Notes on Designing a Nanobody Against Cerebellin 20

The target is Cerebellin 20 from Percomorphaceae; the sequence shown may be one domain of it: CLMDQASCGCCLMQQQIHRMKEFFNMSLNELEKELTKTKTVLNNVRSRSAFSVALTSQSKLECFGPHRDDKLIRYKHVFINLGEGYNVDTGIFSAPRSGVYSLAVTVYSDSGSPGNTLAACVGLLVNGLVVAGSREKNMQDQEDSATIVMAIHLKAGDKVAVNLPIGCFLCDDSSHYNTFTGFLLYATD
The starting nanobody, numbered sequentially along the chain: QVQLAETGGGLVQPGGARTLSCAASESISSLLIMGWYRQAPGKPRELVAEIFVNGITNYGDSLKGRFTISRDNAANTVNLQMNNLAPEDTALYYCNAWNVVNYVGQEYWGQGTQVTVSS

Here is the predicted structure of the unmutated complex.
Amino acid sequence: CLMDQASCGCCLMQQQIHRMKEFFNMSLNELEKELTKTKTVLNNVRSRSAFSVALTSQSKLECFGPHRDDKLIRYKHVFINLGEGYNVDTGIFSAPRSGVYSLAVTVYSDSGSPGNTLAACVGLLVNGLVVAGSREKNMQDQEDSATIVMAIHLKAGDKVAVNLPIGCFLCDDSSHYNTFTGFLLYATD
Amino acid sequence: QVQLAETGGGLVQPGGARTLSCAASESISSLLIMGWYRQAPGKPRELVAEIFVNGITNYGDSLKGRFTISRDNAANTVNLQMNNLAPEDTALYYCNAWNVVNYVGQEYWGQGTQVTVSS
């Protein structure tokens, strides 16, 4: 292409090249925006929180409780702990993101002997406050189970745990009758 | 709202035996912990025995295995069998119970029954 400004053929080619450059720049900017958006969505999917834990891994039946005071239940057997929100040493789930979580607690107990009363009672705690619980007074059965299932909004940093009230007890073995499960349904942050 | 009533106190000679009984206004199968405490004059109240709803028992350290706690579901009572009583066992004996109401522990006490071991 000659640098002669009077040449209409060369001017038209330079004009078309400029329009192509602008088009490519706009397209690259749109692709970068879409790539960033896709990376954000992918990171959100990878950072999803989910845990599922059971009371014990032991093959023989063991009981947790009864105690003279309230105790947080430490679920020792981990099925999943994505995002590492559940702490096996404390029994506390810390919500990593604000969002709607599905929480479930299944309890089971065994009175051990005829004539003993079954007391499989728990409370689901959020930041130390009971939000749901089982009220099982079963004088007719030697074994019983109950389930708490709820969806609840949690803020990032909220603590969720399961409380065993004074005098209550849970029994389990490698059948994993007692479980605590939670997962993020969707974030709201 | 649970009322506890103790019976069986009184005067006992050294080496004697006595059974204390605690009746509850509600079924004792709904009371997660029941037990007996005692308080001698000038001393703090101390645990004598307790029994959990699942049958597990605990005893105070100073009792030397002389006392036995049991539940009698048919009579709706918790009983304390005291054997080989000594003057140091002289105290006011209280029945104690716990249940859980609205996920909160509630504690109940009886009026107490006096056991006196005189030489």
């Amino acid at each position: 292409c000659l640098m002669d400004q009077a040449s209409c053929g060369c001017c038209l080619m330079q004009q078309q090249i400029h329009r192509m450059k602008e088009f490519f720049n706009m397209s690259l900017n749109e692709l970068e925006k879409e790539l960033t958006k896709t990376k954000t969505v992918l990171n959100n999917v990878r950072s999803r929180s989910a845990f599922s834990v059971a009371l014990t891994s032991q093959s023989k039946l063991e009981c947790f409780g009864p105690h003279r005071d309230d105790k947080l239940i430490r679920y020792k057997h981990v099925f999943i702990n994505l995002g590492e929100g559940y702490n096996v040493d404390t029994g506390i789930f810390s919500a990593p993101r604000s969002g709607v979580y599905s929480l479930a607690v299944t309890v089971y107990s065994d009175s051990g002997s005829p004539g003993n009363t079954l007391a499989a009672c728990v409370g689901l705690l959020v930041n130390g406050l009971v939000v749901a619980g089982s009220r099982e007074k079963n004088m007719q059965d030697q074994e019983d189970s109950a389930t708490i299932v709820m969806a609840i909004h949690l803020k990032a940093g909220d603590k969720v745990a399961v409380n065993l009230p004074i005098g209550c007890f849970l029994c389990d073995d490698s059948s994993h009758y007692n479980t605590f499960t939670g997962f993020l349904l969707y974030a709201t942050d | 709202q649970v009322q506890l009533a103790e019976t069986g106190g009184g005067l006992v000679q050294p080496g004697g035996a006595r059974t204390l009984s605690c009746a509850a206004s509600e079924s004792i199968s709904s009371l997660l912990i029941m037990g007996w405490y005692r308080q001698a004059p000038g001393k703090p109240r101390e645990l004598v025995a307790e029994i959990f709803v699942n049958g597990i028992t605990n005893y105070g350290d100073s009792l030397k295995g002389r006392f036995t706690i049991s539940r009698d579901n048919a009579a709706n009572t918790v009983n304390l069998q005291m054997n080989n009583l000594a003057p140091e066992d002289t105290a006011l004996y209280y029945c104690n119970a716990w249940n859980v109401v609205n996920y909160v522990g509630q504690e109940y006490w009886g009026q107490g029954t006096q056991v006196t071991v005189s030489s």
All structures here are computed models, and each change in binding is a prediction, not a measurement.

Round 1. The starting design serves as the first reference. Two substitutions come together: valine in place of Leu32, in the first binding loop (CDR1), and arginine in place of Glu50, in CDR2. The pair ranks lower in silico, so the reference stays. In the reference, Leu32 rests against the target's Gly167, and Glu50 forms a salt bridge with the target's Arg68. In the variant, neither new side chain can be placed with confidence. Arginine at 50 would swap attraction to Arg68 for repulsion, a likely part of the trouble, though the valine is not tested separately.

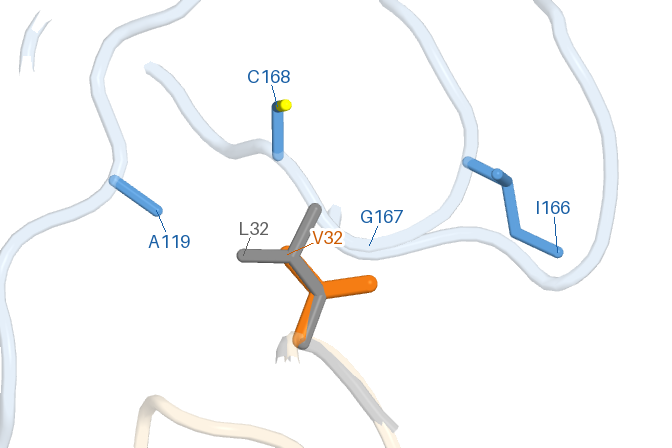
Valine in place of Leu32 (orange; old side chain gray), laid onto the earlier design's pose near the target's Ile166 and Gly167 (blue). Dashes in these pictures mark polar contacts in a single prediction; only those that persist from model to model count as bonds in the text.

Round 2. Proline replaces Asn54 in CDR2, and arginine replaces Val104 in CDR3. Together they outperform the reference in silico, and both are carried forward. Asn54 touches the target's Pro66 and Phe169, and its backbone hydrogen-bonds to Asn116. Pro54 gives up that bond but touches Cys63, Pro66, Phe169 and Cys171. Arg104 makes only marginal contact with Ile166. The whole pose also shifts: the binder's Ser29 now hydrogen-bonds to the backbone of Gly115 and, backbone to backbone, with Thr117. Greater nonpolar contact at 54 may help, but the pair cannot be divided.

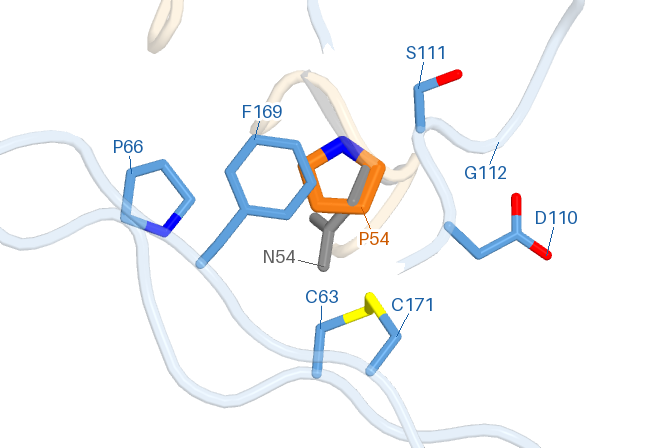
Proline in place of Asn54, with the old binder laid onto the new pose, near the target's Cys63, Pro66, Phe169 and Cys171.

Round 3. Isoleucine in place of Val53, in CDR2, ranks better than the reference in predicted binding and becomes part of it. Val53 touches the target's Asn116 and Phe169, and its backbone hydrogen-bonds to Asn116. Ile53 keeps all of this and adds contact with Thr117. The slightly larger nonpolar side chain probably fills the site a little more fully, and as the only change it earns the credit.

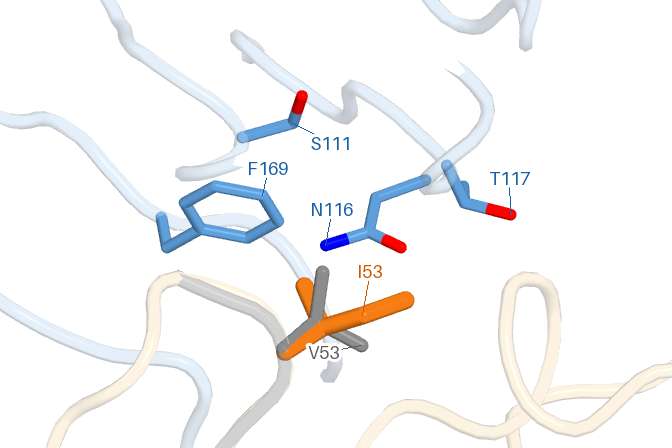
Isoleucine in place of Val53, near the target's Ser111, Asn116, Thr117 and Phe169.

Round 4. The same position is tried with phenylalanine in place of Ile53. This variant ranks far lower in silico, and Ile53 stays. Phe53 still touches the target's Phe169 and reaches Ser111, but it loses Asn116, Thr117 and the backbone hydrogen bond. Ser29 of the binder also loses its contacts with target residues 115 to 117. The bulky ring is perhaps too large to sit here without disturbing its surroundings.

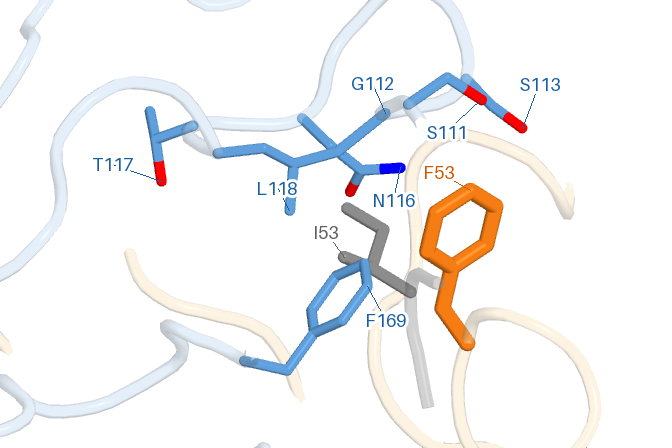
Phenylalanine in place of Ile53, near the target's Ser111, Asn116, Thr117 and Phe169.

Round 5. Methionine replaces Ile33 in CDR1, and histidine replaces Tyr103 in CDR3. The double variant underperforms the reference in silico and is set aside. Ile33 touches the target's Pro66 and Arg68, whereas Met33 keeps only a slight contact with Arg68. Position 103 grazes Arg135 and Ile166 either way. The salt bridge to Arg68 passes from the binder's Glu50 to its Glu107. Weaker contact at 33 is a plausible cause, though the two changes are not separated.

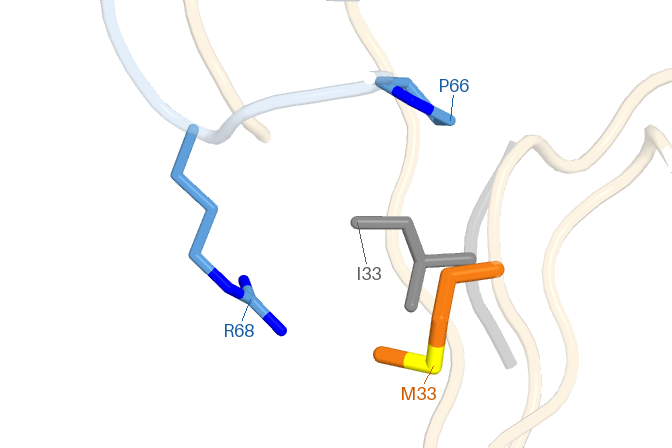
Methionine in place of Ile33, near the target's Pro66 and Arg68.

Round 6. Tryptophan in place of Leu32, in CDR1, ranks far worse than the reference in predicted binding, and Leu32 remains. The leucine rests on the target's Gly167; the tryptophan has no reliably modelled position. Its size is the likely problem, since this is the only change.

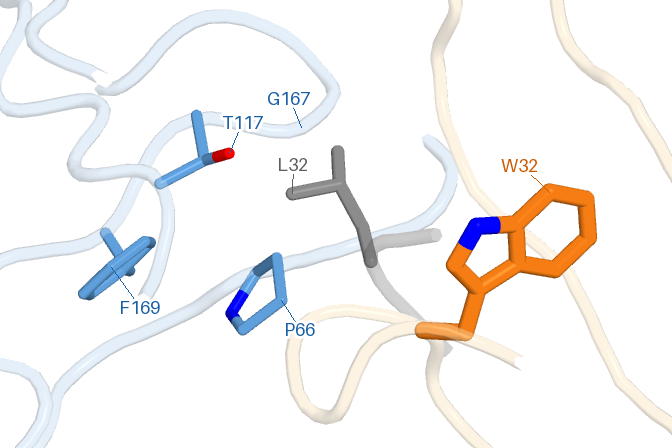
Tryptophan in place of Leu32, near the target's Pro66, Thr117, Gly167 and Phe169.

Round 7. Threonine in place of Ser29, in CDR1, ranks level with the reference in silico, so the serine is kept. Thr29 preserves the side-chain hydrogen bond to the backbone of the target's Gly115 and both backbone hydrogen bonds to Thr117, and its side chain adds contact with Gly115. The two residues share a hydroxyl group, which probably explains why they are interchangeable.

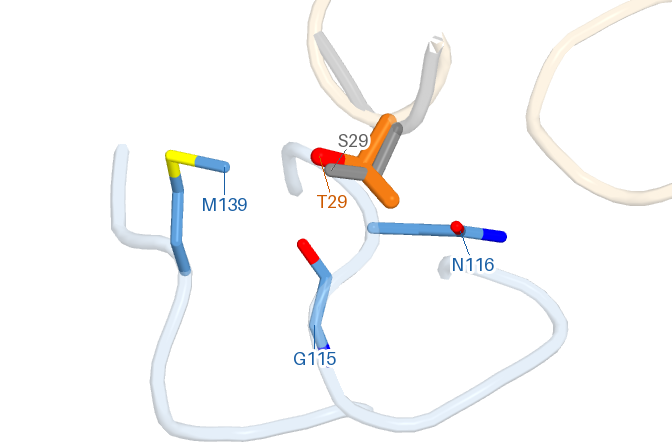
Threonine in place of Ser29, near the target's Gly115, Asn116 and Met139.

Round 8. Two neighbors in CDR2 change: tyrosine in place of Phe52 and proline in place of Ile53. The pair ranks lower in predicted binding, and the reference is unchanged. Tyr52 touches the target's Pro66 just as Phe52 does. Pro53 touches Pro66 and Phe169 but loses Asn116, Thr117 and the backbone hydrogen bond. Next door, Pro54 exchanges Pro66 and Phe169 for Ser111. The lost backbone bond may well matter, although the pairing prevents a firm verdict.

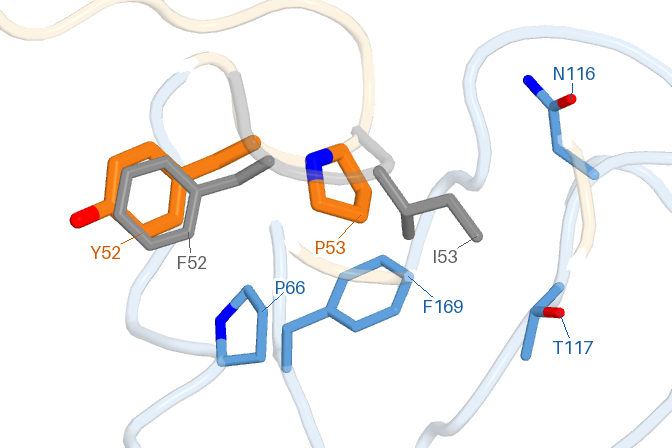
Proline in place of Ile53 and tyrosine in place of Phe52, near the target's Pro66, Asn116, Thr117 and Phe169.

Round 9. In CDR1, arginine replaces Ser29 and leucine replaces Ile33. In silico this combination underperforms the reference and is not adopted. Arg29 gains hydrogen bonds to the target's Ser113 and Asn116 and to the backbone of Pro114, but no longer bonds to the backbone of Gly115. Leu33 keeps Pro66 and loses Arg68. Pro54 also loses Pro66, and Glu107 replaces Glu50 as the salt-bridge partner of Arg68. Extra hydrogen bonds do not guarantee a better rank; here, the losses elsewhere may outweigh them.

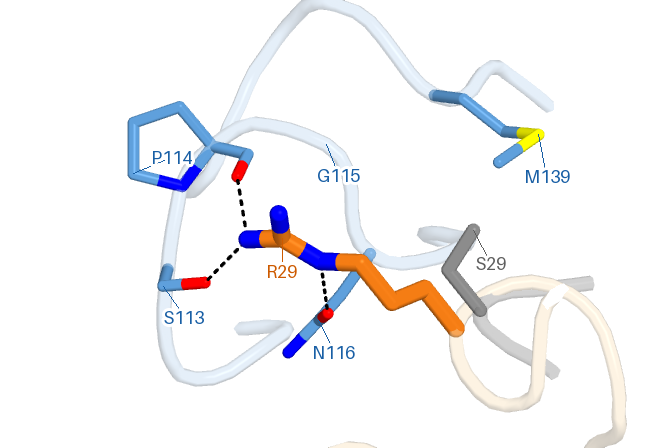
Arginine in place of Ser29, near the target's Ser113, Pro114, Gly115 and Asn116.

Round 10. Phenylalanine replaces Ile33 in CDR1, and arginine replaces Val100 in CDR3. The result ranks far lower in predicted binding, and neither is kept. Yet Phe33 touches the target's Pro66, Arg68 and also His67, while Arg100 keeps its contact with Ile166 and adds a hydrogen bond to that residue's backbone. The one recorded loss is contact between the binder's Trp98 and Gly167. These contacts do not explain so large a drop.

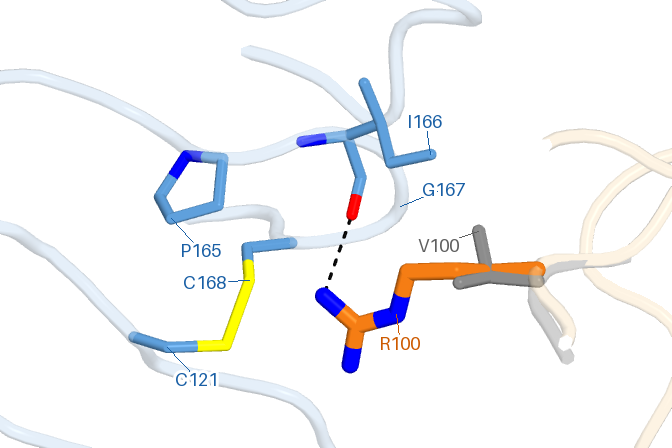
Arginine in place of Val100, near the target's Pro165, Ile166 and Gly167.

Round 11. Proline replaces Leu32 in CDR1, and lysine replaces Arg104 in CDR3. This pair ranks far worse than the reference in silico, which therefore stands. Pro32 touches the target's Pro66 instead of Gly167. Lys104 only grazes Ile166, where Arg104 has no lasting contact. Such modest changes leave the size of the fall unexplained.

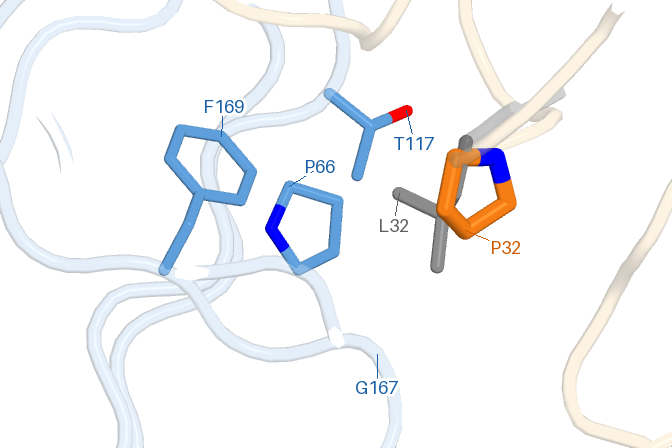
Proline in place of Leu32, near the target's Pro66, Thr117, Gly167 and Phe169.

Round 12. Proline again replaces Leu32, now with lysine in place of Phe52 in CDR2 and Arg104 left intact. This version outperforms the reference in silico, and both substitutions are carried forward. Pro32 again touches the target's Pro66. Lys52 keeps the contact Phe52 has with Pro66 and adds a hydrogen bond to its backbone. Around the target's Arg68, the binder's Asn96 gains a hydrogen bond and Glu107 a salt bridge, alongside the one from Glu50. The new polar contacts may drive the gain, but the shares of Pro32 and Lys52 remain unknown.

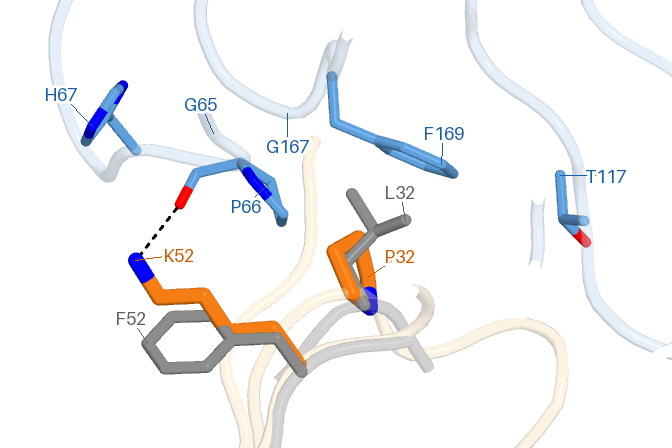
Proline in place of Leu32 and lysine in place of Phe52, near the target's Pro66, His67, Gly167 and Phe169.

Round 13. Aspartate replaces Ser29 and glycine replaces Ser30, both in CDR1. The pair ranks lower in predicted binding, leaving the reference as it is. Ser29's hydrogen bonds to the target's Gly115 and Thr117 disappear, and Asp29 only brushes Gly115. Position 30 has a faint contact with Thr117 before and after. The binder's Asn73 also loses its hydrogen bond to Asn116. The lost bonds at 29 are the likeliest cause, with the caveat that two residues change.

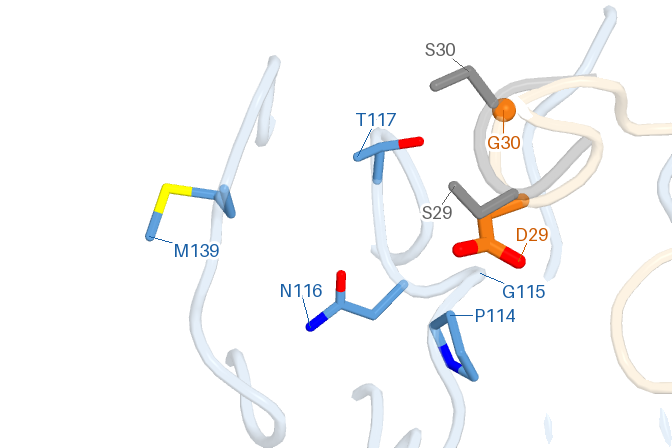
Aspartate in place of Ser29 and glycine in place of Ser30, near the target's Gly115, Asn116 and Thr117.

Round 14. Arginine in place of Trp98, in CDR3, ranks far worse in silico, and the tryptophan stays. Trp98 lies against the target's Arg68, Ile166 and Gly167, while Arg98 cannot be placed confidently. The substitution removes a broad aromatic surface and brings positive charge toward Arg68, and either effect could contribute.

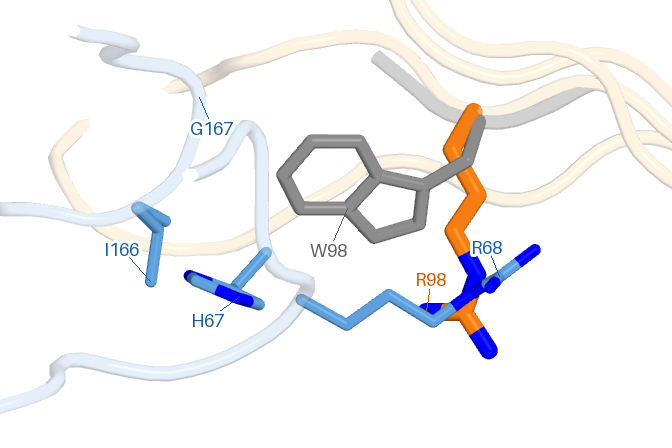
Arginine in place of Trp98, laid onto the earlier design's pose near the target's Arg68, Ile166 and Gly167.

Round 15. Histidine replaces Ile56 in CDR2, and phenylalanine replaces Tyr103 in CDR3. The pair matches the reference in predicted binding, so neither is adopted. Ile56 touches the target's Cys63; His56 instead hydrogen-bonds to the backbone of Gly65. Phe103 rests on Arg135, which Tyr103 only grazes. One kind of contact seems to substitute for another at little net cost.

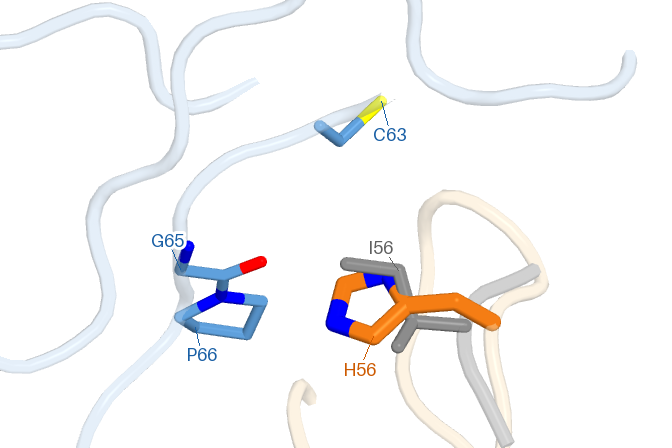
Histidine in place of Ile56, near the target's Cys63, Gly65 and Pro66.

Round 16. Arginine in place of Asn96, in CDR3, underperforms the reference in silico and is dropped. Asn96 hydrogen-bonds to the target's Arg68; Arg96 sets a like charge close to it, and the salt bridge from the binder's Glu107 is lost. Repulsion is the natural inference.

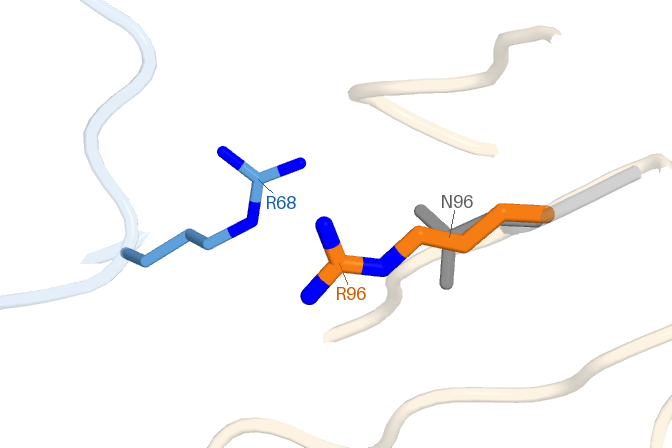
Arginine in place of Asn96, near the target's Arg68.

The best design overall is therefore the one from round 12, carrying Pro32, Lys52, Ile53, Pro54 and Arg104. It ranks far higher than the start in predicted binding, and its modelled interface is held with moderate confidence: QVQLAETGGGLVQPGGARTLSCAASESISSLPIMGWYRQAPGKPRELVAEIKIPGITNYGDSLKGRFTISRDNAANTVNLQMNNLAPEDTALYYCNAWNVVNYRGQEYWGQGTQVTVSS

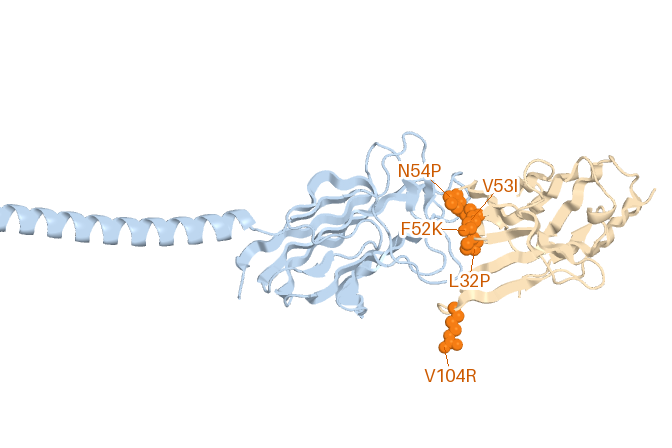
The whole final complex, with the target pale blue, the binder pale orange and the side chains that differ from the start shown as orange spheres.

What this target wants from a binder

The predictions favor negative or neutral polar partners around the target's Arg68: Glu50, Glu107 and Asn96. Added positive charge there is best avoided; arginine ranks lower at 96 and far lower at 98, each tested alone, and lower at 50 in a pair. Position 98 favors tryptophan's broad aromatic surface.

In CDR2, position 53 favors isoleucine: valine ranks lower, phenylalanine far lower, and proline lower in a pair. Proline at 54 and lysine at 52 belong to improved designs, but each arrives with a partner, so their individual value is unproven. Position 32 rejects tryptophan, while proline there does well beside Lys52 and badly beside Lys104.

In CDR1, position 29 suits a small hydroxyl side chain, serine or threonine; aspartate and arginine rank lower, though only in pairs. Isoleucine at 33 is the safest choice, since methionine, leucine and phenylalanine all appear in lower-ranked pairs. Positions 56 and 103 look more tolerant. Above all, count what a substitution disturbs as well as what it adds, because new contacts alone do not ensure a better prediction.